Biochemist: How does a binder cover exposed hydrocarbon when charged side chains crowd around it? That is the problem on this response regulatory domain-containing protein from Thalassobaculum.

The target: MGPRTALVADDCALTREVHADLLRSIGLAVTAVGSGNAAAEAVRRAIAAHRRVYDLTLLDFDMADGDGLSSARQIRSAQAGLWAAPLLCVTGHRLDRVEPACFAAGFDAVLSKPFRLETVARWLRNPAVG

The starting minibinder, 87 residues long: MSIKELEELAEEINEELDEIEKLIEKKSIDDEEKKEKALEFIVDLRVYIEDFVELLEKGEMSEKKFEKRMKKARRRIARLYAEFIAQ

This is the structural model for those sequences.
């Protein structure tokens, strides 16, 4: 019954804070972490505490401690047998360069930075298991 | 502040972003990755400010909350100055 939740991962503190503020501005309760490994740990912790998975996860592609691809694989593994909530990659790279690897790792979409809040918000309006 | 005054505040912040961007671009620093990430953040923040303006204009964000977001943007600009320029 609580608010919908989001997980944001970016190793740049300024970017992480702004992405969290954007998602909070549309009503999400946001957990923000500084690496891909920390993101995977946050997901495991949420599941272990008998909590639902995050309603949305937004991962940067490039992170020094566990990149976006590694993080996505860990997250999808941790969610095995649970519903697969939206998992979005954000990147400064050209989309055609990174999309195949991202989809193979379990991302639902790949967004160019900067992204528009509306584009992310659409994933919250789609039917979701939860 | 009125919506018009808040939109003018956002334009002032965009001008401040233009200034810090130029200063960082010219700065020679040892950590090129850190410089590159700062410049990317500046580009991104302009777009995110536009998202906040859109929420304000649609009545989906209060004037008070919008002003709070603009104050945060200025603090982020001040952090960039401290990190790259005041050093």
């Amino acid at each position: 019954m609580g608010p919908r939740t989001a997980l944001v991962a970016d190793d740049c503190a300024l970017t992480r804070e702004v992405h969290a503020d954007l998602l909070r501005s549309i009503g999400l309760a946001v957990t923000a972490v500084g690496s891909g490994n920390a993101a995977a740990e946050a997901v495991r912790r949420a599941i272990a505490a008998h909590r639902r998975v995050y309603d949305l996860t937004l991962l940067d592609f490039d992170m020094a401690d566990g990149d976006g691809l590694s993080s996505a694989r860990q997250i999808r593994s941790a969610q095995a047998g649970l519903w697969a909530a939206p998992l979005l990659c954000v990147t400064g790279h050209r989309l055609d360069r990174v999309e195949p690897a991202c989809f193979a790792a379990g991302f639902d979409a790949v967004l160019s930075k900067p992204f528009r809040l509306e584009t992310v918000a659409r994933w919250l309006r789609n039917p979701a298991v939860g | 502040m009125s919506i018009k005054e808040l939109e003018e505040l956002a334009e002032e912040i965009n001008e401040e972003l233009d200034e810090i961007e130029k200063l960082i671009e010219k700065k020679s620093i040892d950590d090129e990755e850190k410089k590159e990430k700062a410049l990317e953040f500046i580009v991104d923040l302009r777009v995110y400010i536009e998202d906040f303006v859109e929420l304000l204009e649609k009545g989906e964000m209060s004037e008070k909350k919008f002003e709070k977001r603009m104050k945060k943007a200025r603090r982020r600009i001040a952090r960039l100055y401290a990190e790259f320029i005041a050093q």

Structural biologist: Binder helices 2 and 3 lie across the target's nonpolar L14, V18, L22 and P114, which are bordered by acidic E17 and D21 and basic R116. All structures and outcomes here are model predictions, untested by experiment.

Biochemist: Substitutions are always in the binder, and the partners they touch are the target's. The first trial combines K37->D, Y48->F and E63->A. On helix 2, K37 pairs with D11, while Y48 hydrogen-bonds to H19 and touches V18, L22, P114 and F115. E63, on helix 3, has no steady partner. What is the predicted consequence for binding?

Structural biologist: A large decline. D37 trades the salt bridge for contact with C12, and F48 keeps only V18 and L22. Either loss could contribute.

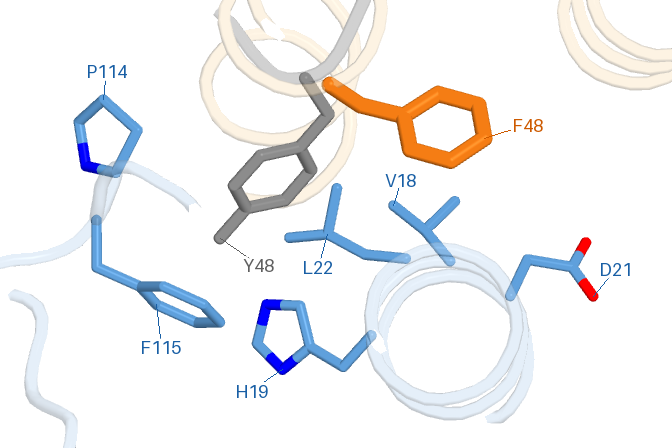
Y48->F near target V18, H19 and L22, with the old side chain gray, the new one orange and the target blue. The close-ups each come from a single predicted structure, whose polar contacts are dashed; the description keeps to bonds found in a majority of the models.

Biochemist: Rate Y48->F alone as positive, negative or null for predicted affinity.

Structural biologist: Negative, most likely. The ring touches V18, D21 and L22, but without a hydroxyl it cannot make the H19 hydrogen bond, a plausible cost.

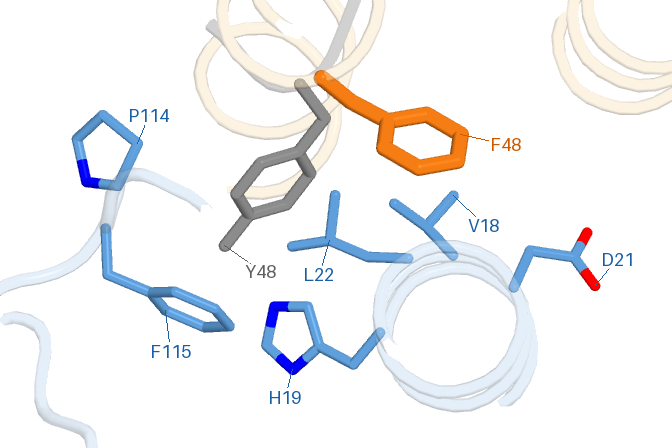
Y48->F beside target V18, H19, D21 and L22.

Biochemist: F41, on helix 2, covers L14, T15 and V18. Is the target predicted to be bound less tightly after F41->M?

Structural biologist: Yes, much less. Methionine reaches only L14, and binder R69 loses D21 and S25. The broad ring may help seat this design.

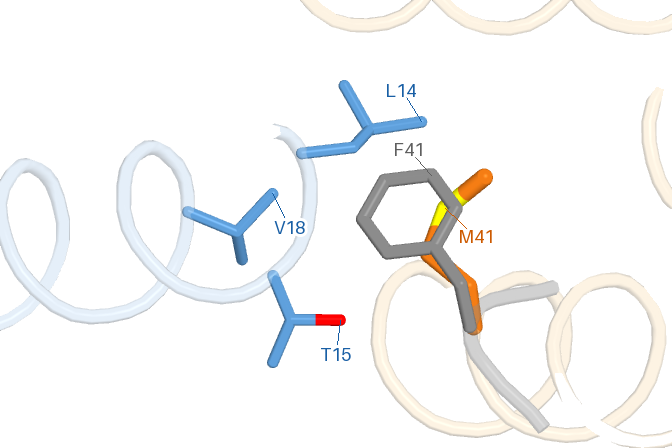
F41->M beside target L14, T15 and V18.

Biochemist: R76, on helix 3, lies against L14, E17 and V18 and pairs with D21. Describe the predicted consequence of R76->F.

Structural biologist: Improvement. Phenylalanine rests on E17 and V18, and binder Y48 switches its hydrogen bond from H19 to D21. Covering hydrocarbon apparently outweighs the lost salt bridge. This becomes the running best.

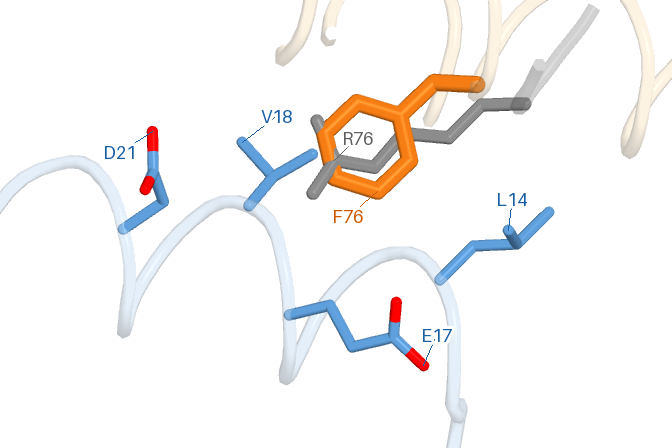
R76->F among target L14, E17, V18 and D21.

Biochemist: Rate L45->R, D51->P and E54->D together, all on helix 2. L45 grazes V18. D51 and E54 pair with R116, and D51 also accepts a hydrogen bond from the L117 backbone.

Structural biologist: Strongly negative, most likely. No reliable binding arrangement is predicted. Proline removes the carboxylate and could distort the helix, though the three effects cannot be separated.

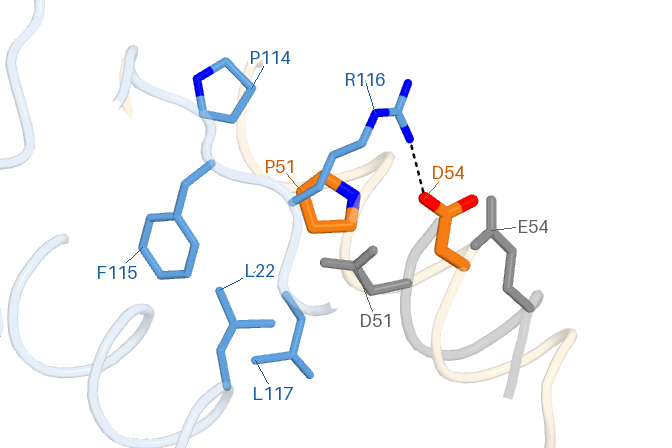
D51->P and E54->D near target R116 and L117.

Biochemist: E50 also pairs with R116, while E83, on helix 3, only brushes L14. Will predicted binding weaken after E50->Q, D51->K and E83->Q?

Structural biologist: Yes, greatly, and again the binder cannot be placed with confidence. Removing two acids and adding a positive charge beside R116 probably spoils the electrostatic match.

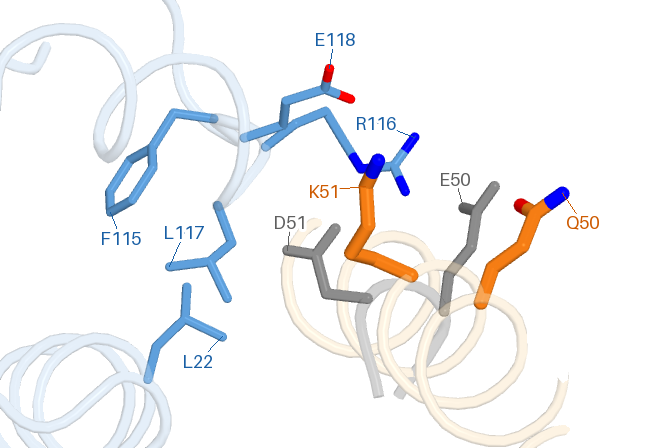
D51->K and E50->Q, overlaid on the earlier design's pose, near target R116 and L117.

Biochemist: In the running best, D44 on helix 2 hardly reaches T15, H19, K113 and P114. A verdict on the prediction on D44->I?

Structural biologist: Improvement. Isoleucine settles against T15 and P114, whose hydrocarbon presumably suits it better than a carboxylate that prefers water. The running best now carries I44 and F76.

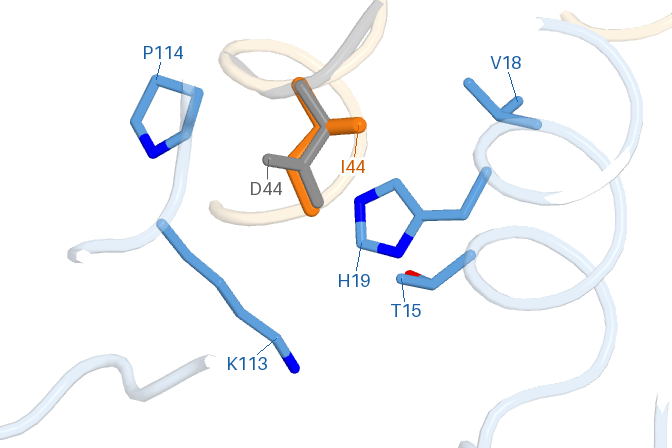
D44->I beside target T15 and P114.

Biochemist: Y48 now touches V18 and L22 and hydrogen-bonds to D21. How does Y48->F rate for predicted affinity here?

Structural biologist: Negative, most likely. Phenylalanine keeps V18 and D21 as neighbors but loses L22 and the hydrogen bond. The hydroxyl seems useful with either partner.

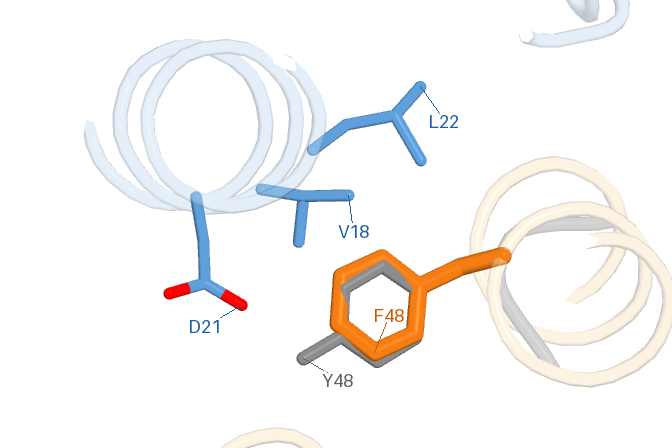
Y48->F beside target V18, D21 and L22.

Biochemist: Take L23->A, Y48->F and R79->K together. L23, on helix 1, has no steady partner; R79, on helix 3, touches L14 and pairs with E17. Is looser binding predicted?

Structural biologist: Yes, looser. Lysine preserves both of arginine's contacts and A23 stays clear of the target, so the missing Y48 hydroxyl is the likeliest cause.

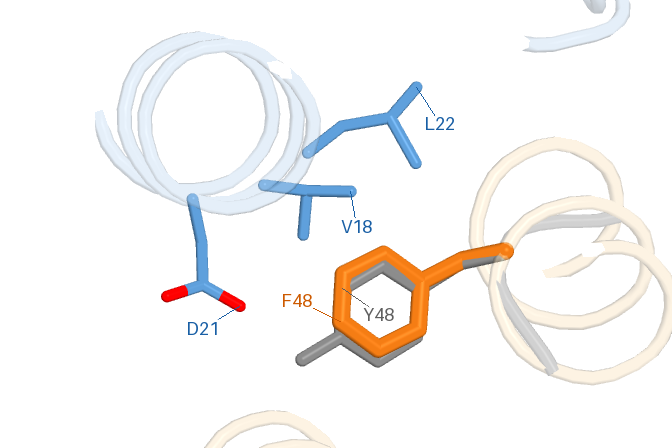
Y48->F with target V18, D21 and L22.

Biochemist: What is the predicted consequence of Y48->P, E54->D and K58->F? Y48 bonds to D21, E54 pairs with R116, and K58, also on helix 2, grazes E118.

Structural biologist: A large decline. The binder shifts, P48 touches V18, L22 and P114 without the hydrogen bond, and neither D54 nor F58 holds a partner. A proline within the helix and a shortened acid could both hurt.

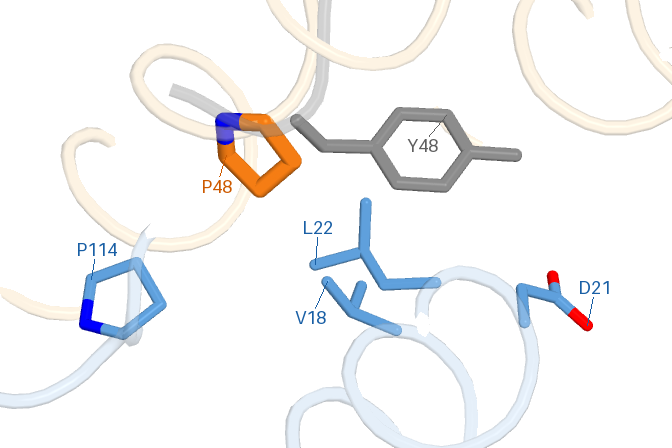
Y48->P among target V18, D21, L22 and P114.

Biochemist: Rate D51->N for predicted affinity. The aspartate engages both R116 and the L117 backbone.

Structural biologist: Negative, most likely. Asparagine keeps the backbone hydrogen bond and touches L22, but loses R116. Since the two side chains are similar in size, this points to the charge.

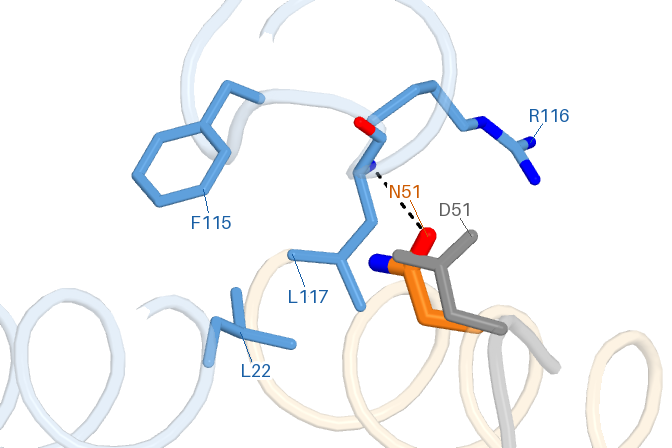
D51->N near target L22, R116 and L117.

Biochemist: F41 still covers L14, T15 and V18. Does F41->M loosen predicted binding in the current running best?

Structural biologist: No, it is about equally tight. Methionine holds L14 and T15, while binder L45 picks up V18 and F76 picks up L14. Neighbors may now compensate, so the same substitution can cost very different amounts in different backgrounds. F41 stays.

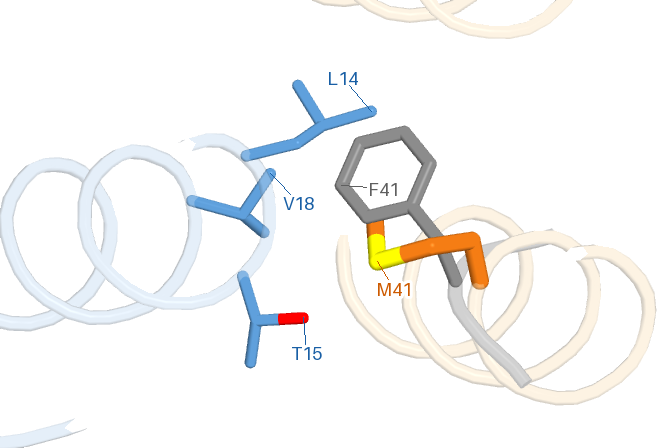
F41->M with target L14, T15 and V18.

Biochemist: E54 pairs with R116. On helix 3, R69 touches S25 and pairs with D21, and R79 pairs with E17. What is predicted for E54->K, R69->L and R79->L?

Structural biologist: A large decline. All three salt bridges vanish, K54 puts like charge near R116, and the leucines find almost nothing to cover. Binder K72 gains a bridge to E17, apparently too little to compensate.

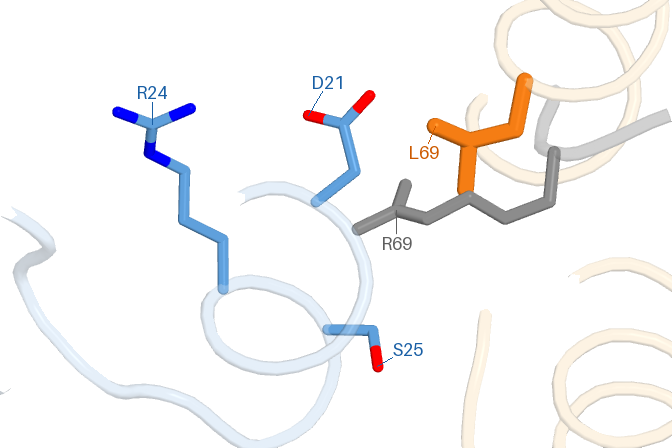
R69->L near target D21, R24 and S25.

Biochemist: F76 rests on E17 and V18. Rate F76->H for predicted affinity.

Structural biologist: Strongly negative, most likely. Histidine touches the same residues, so the contacts don't explain it. Perhaps its smaller, more polar ring covers V18 less well.

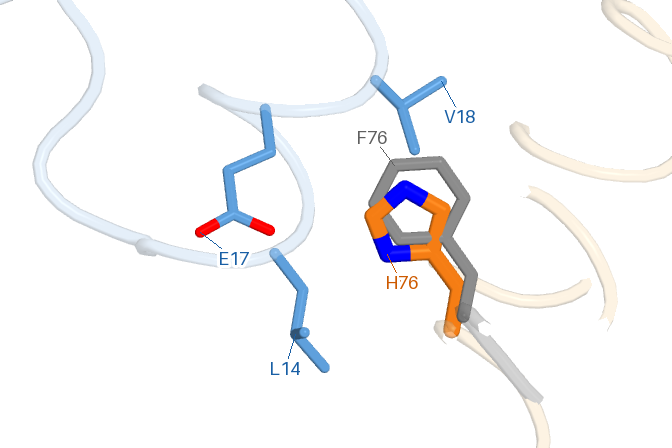
F76->H beside target L14, E17 and V18.

Biochemist: F41 covers L14, T15 and V18, D51 engages R116 and L117, and F52 on helix 2 touches L22 and S25. Will predicted binding weaken after F41->M, D51->M and F52->K?

Structural biologist: Yes, greatly. M41 reaches C12 and L14, M51 touches L22 and L117 but forms neither polar bond, and K52 hardly meets the target. F41->M alone is tolerated in this background, which casts suspicion on the other two.

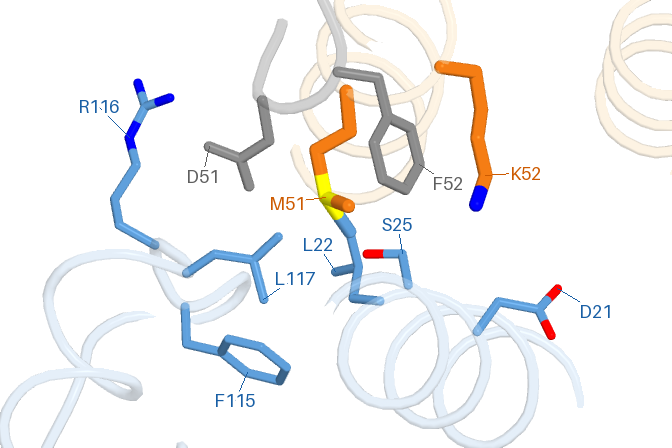
D51->M and F52->K near target L22, S25, R116 and L117.

Biochemist: And the predicted consequence of I44->T, Y48->F and R79->E? I44 covers T15 and P114, Y48 bonds to D21, and R79 pairs with E17.

Structural biologist: A large decline. T44 only skims V18 and P114, F48 moves toward H19 and F115 with no hydrogen bond, and E79 cannot pair with another acid. Each may contribute.

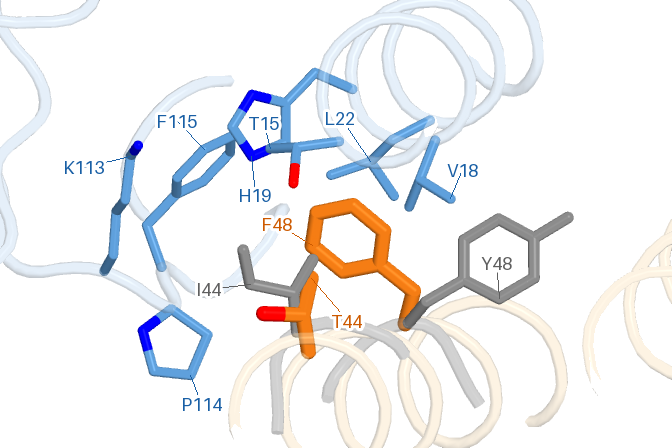
Y48->F and I44->T near target T15, V18, H19 and P114.

Biochemist: Rate E83->L for predicted affinity, where the glutamate just brushes L14.

Structural biologist: Null, most likely. Leucine also just brushes it, probably too distant for its hydrocarbon to help. E83 stays.

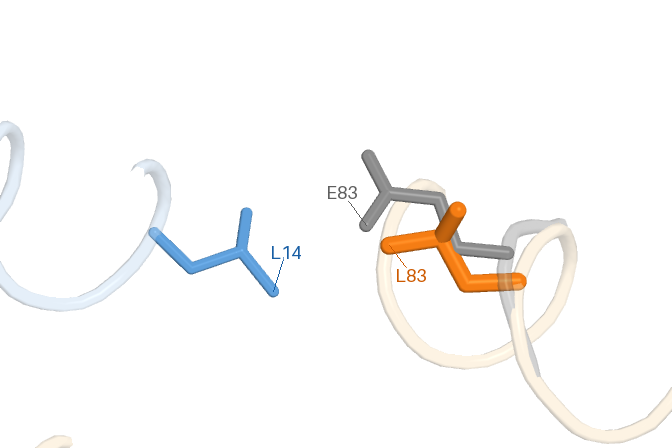
E83->L near target L14.

Biochemist: V43 on helix 2 touches P114, F52 touches L22 and S25, and L80 on helix 3 touches L14. Is the target predicted to be bound less tightly after V43->G, F52->I and L80->A?

Structural biologist: No, more tightly. All three smaller residues make only glancing contact, but binder E40 now meets K113, and binder L55 meets I26 and L117. Less bulk may let the helices settle differently, though no single substitution can take the credit. All three enter the running best.

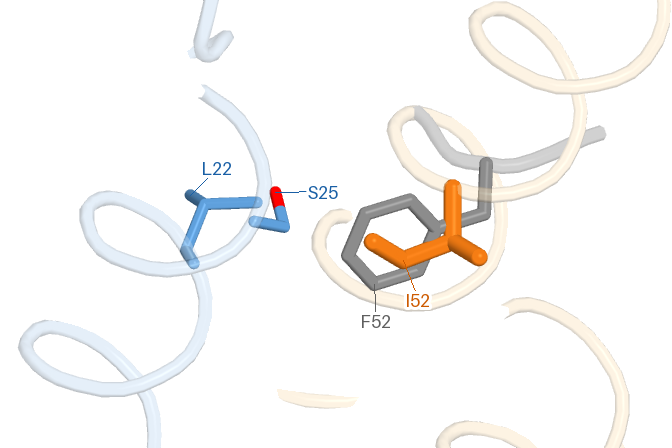
F52->I beside target L22 and S25.

Biochemist: D51 still engages R116 and the L117 backbone. A verdict on the predicted consequence of D51->E?

Structural biologist: None. Glutamate keeps both polar bonds and adds L22, while binder L55 loses L117 and V47 loses R116. Charge seems more important than length here. D51 stays.

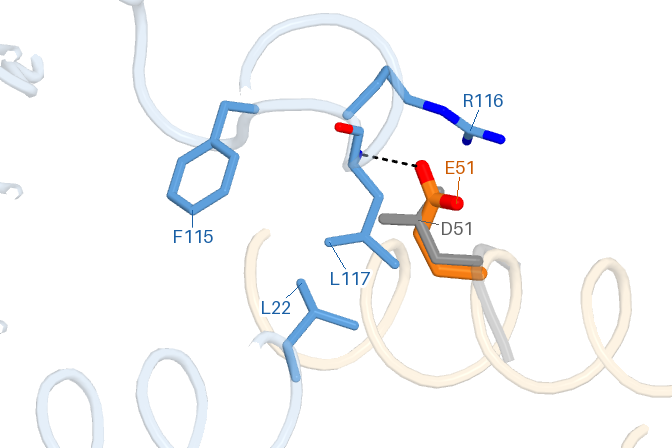
D51->E near target L22, R116 and L117.

Biochemist: Which design is best overall?

Structural biologist: The one carrying V43->G, D44->I, F52->I, R76->F and L80->A. Its modelled interface is confident, and it is predicted to bind far better than the start.

Its sequence: MSIKELEELAEEINEELDEIEKLIEKKSIDDEEKKEKALEFIGILRVYIEDIVELLEKGEMSEKKFEKRMKKARRFIARAYAEFIAQ

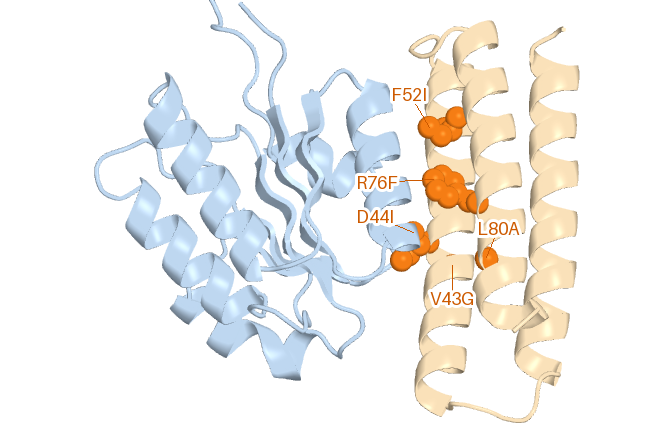
The final complex, with the target pale blue, the binder pale orange and side chains that differ from the start as orange spheres.

Biochemist: So what does this target want from a binder?

Structural biologist: The predictions favor a nonpolar center: binder F41, I44 and F76 over the target's L14, T15, V18 and P114, with methionine at 41 tolerated only in some settings. They favor tyrosine at 48, which covers V18 and L22 while hydrogen-bonding to D21, and an acid at 51 to engage both R116 and the L117 backbone.

Around the edge, the favored design matches charges, with binder E50 and E54 facing R116, E40 facing K113, R69 and K72 facing D21, and R79 facing E17, although none of these is varied alone. Smaller residues at 43, 52 and 80 are favored as a group. The predictions argue against removing the hydroxyl at 48, neutralizing 51 or putting histidine at 76 and, from combined substitutions, against prolines in helix 2 and positive charges near the target's R116.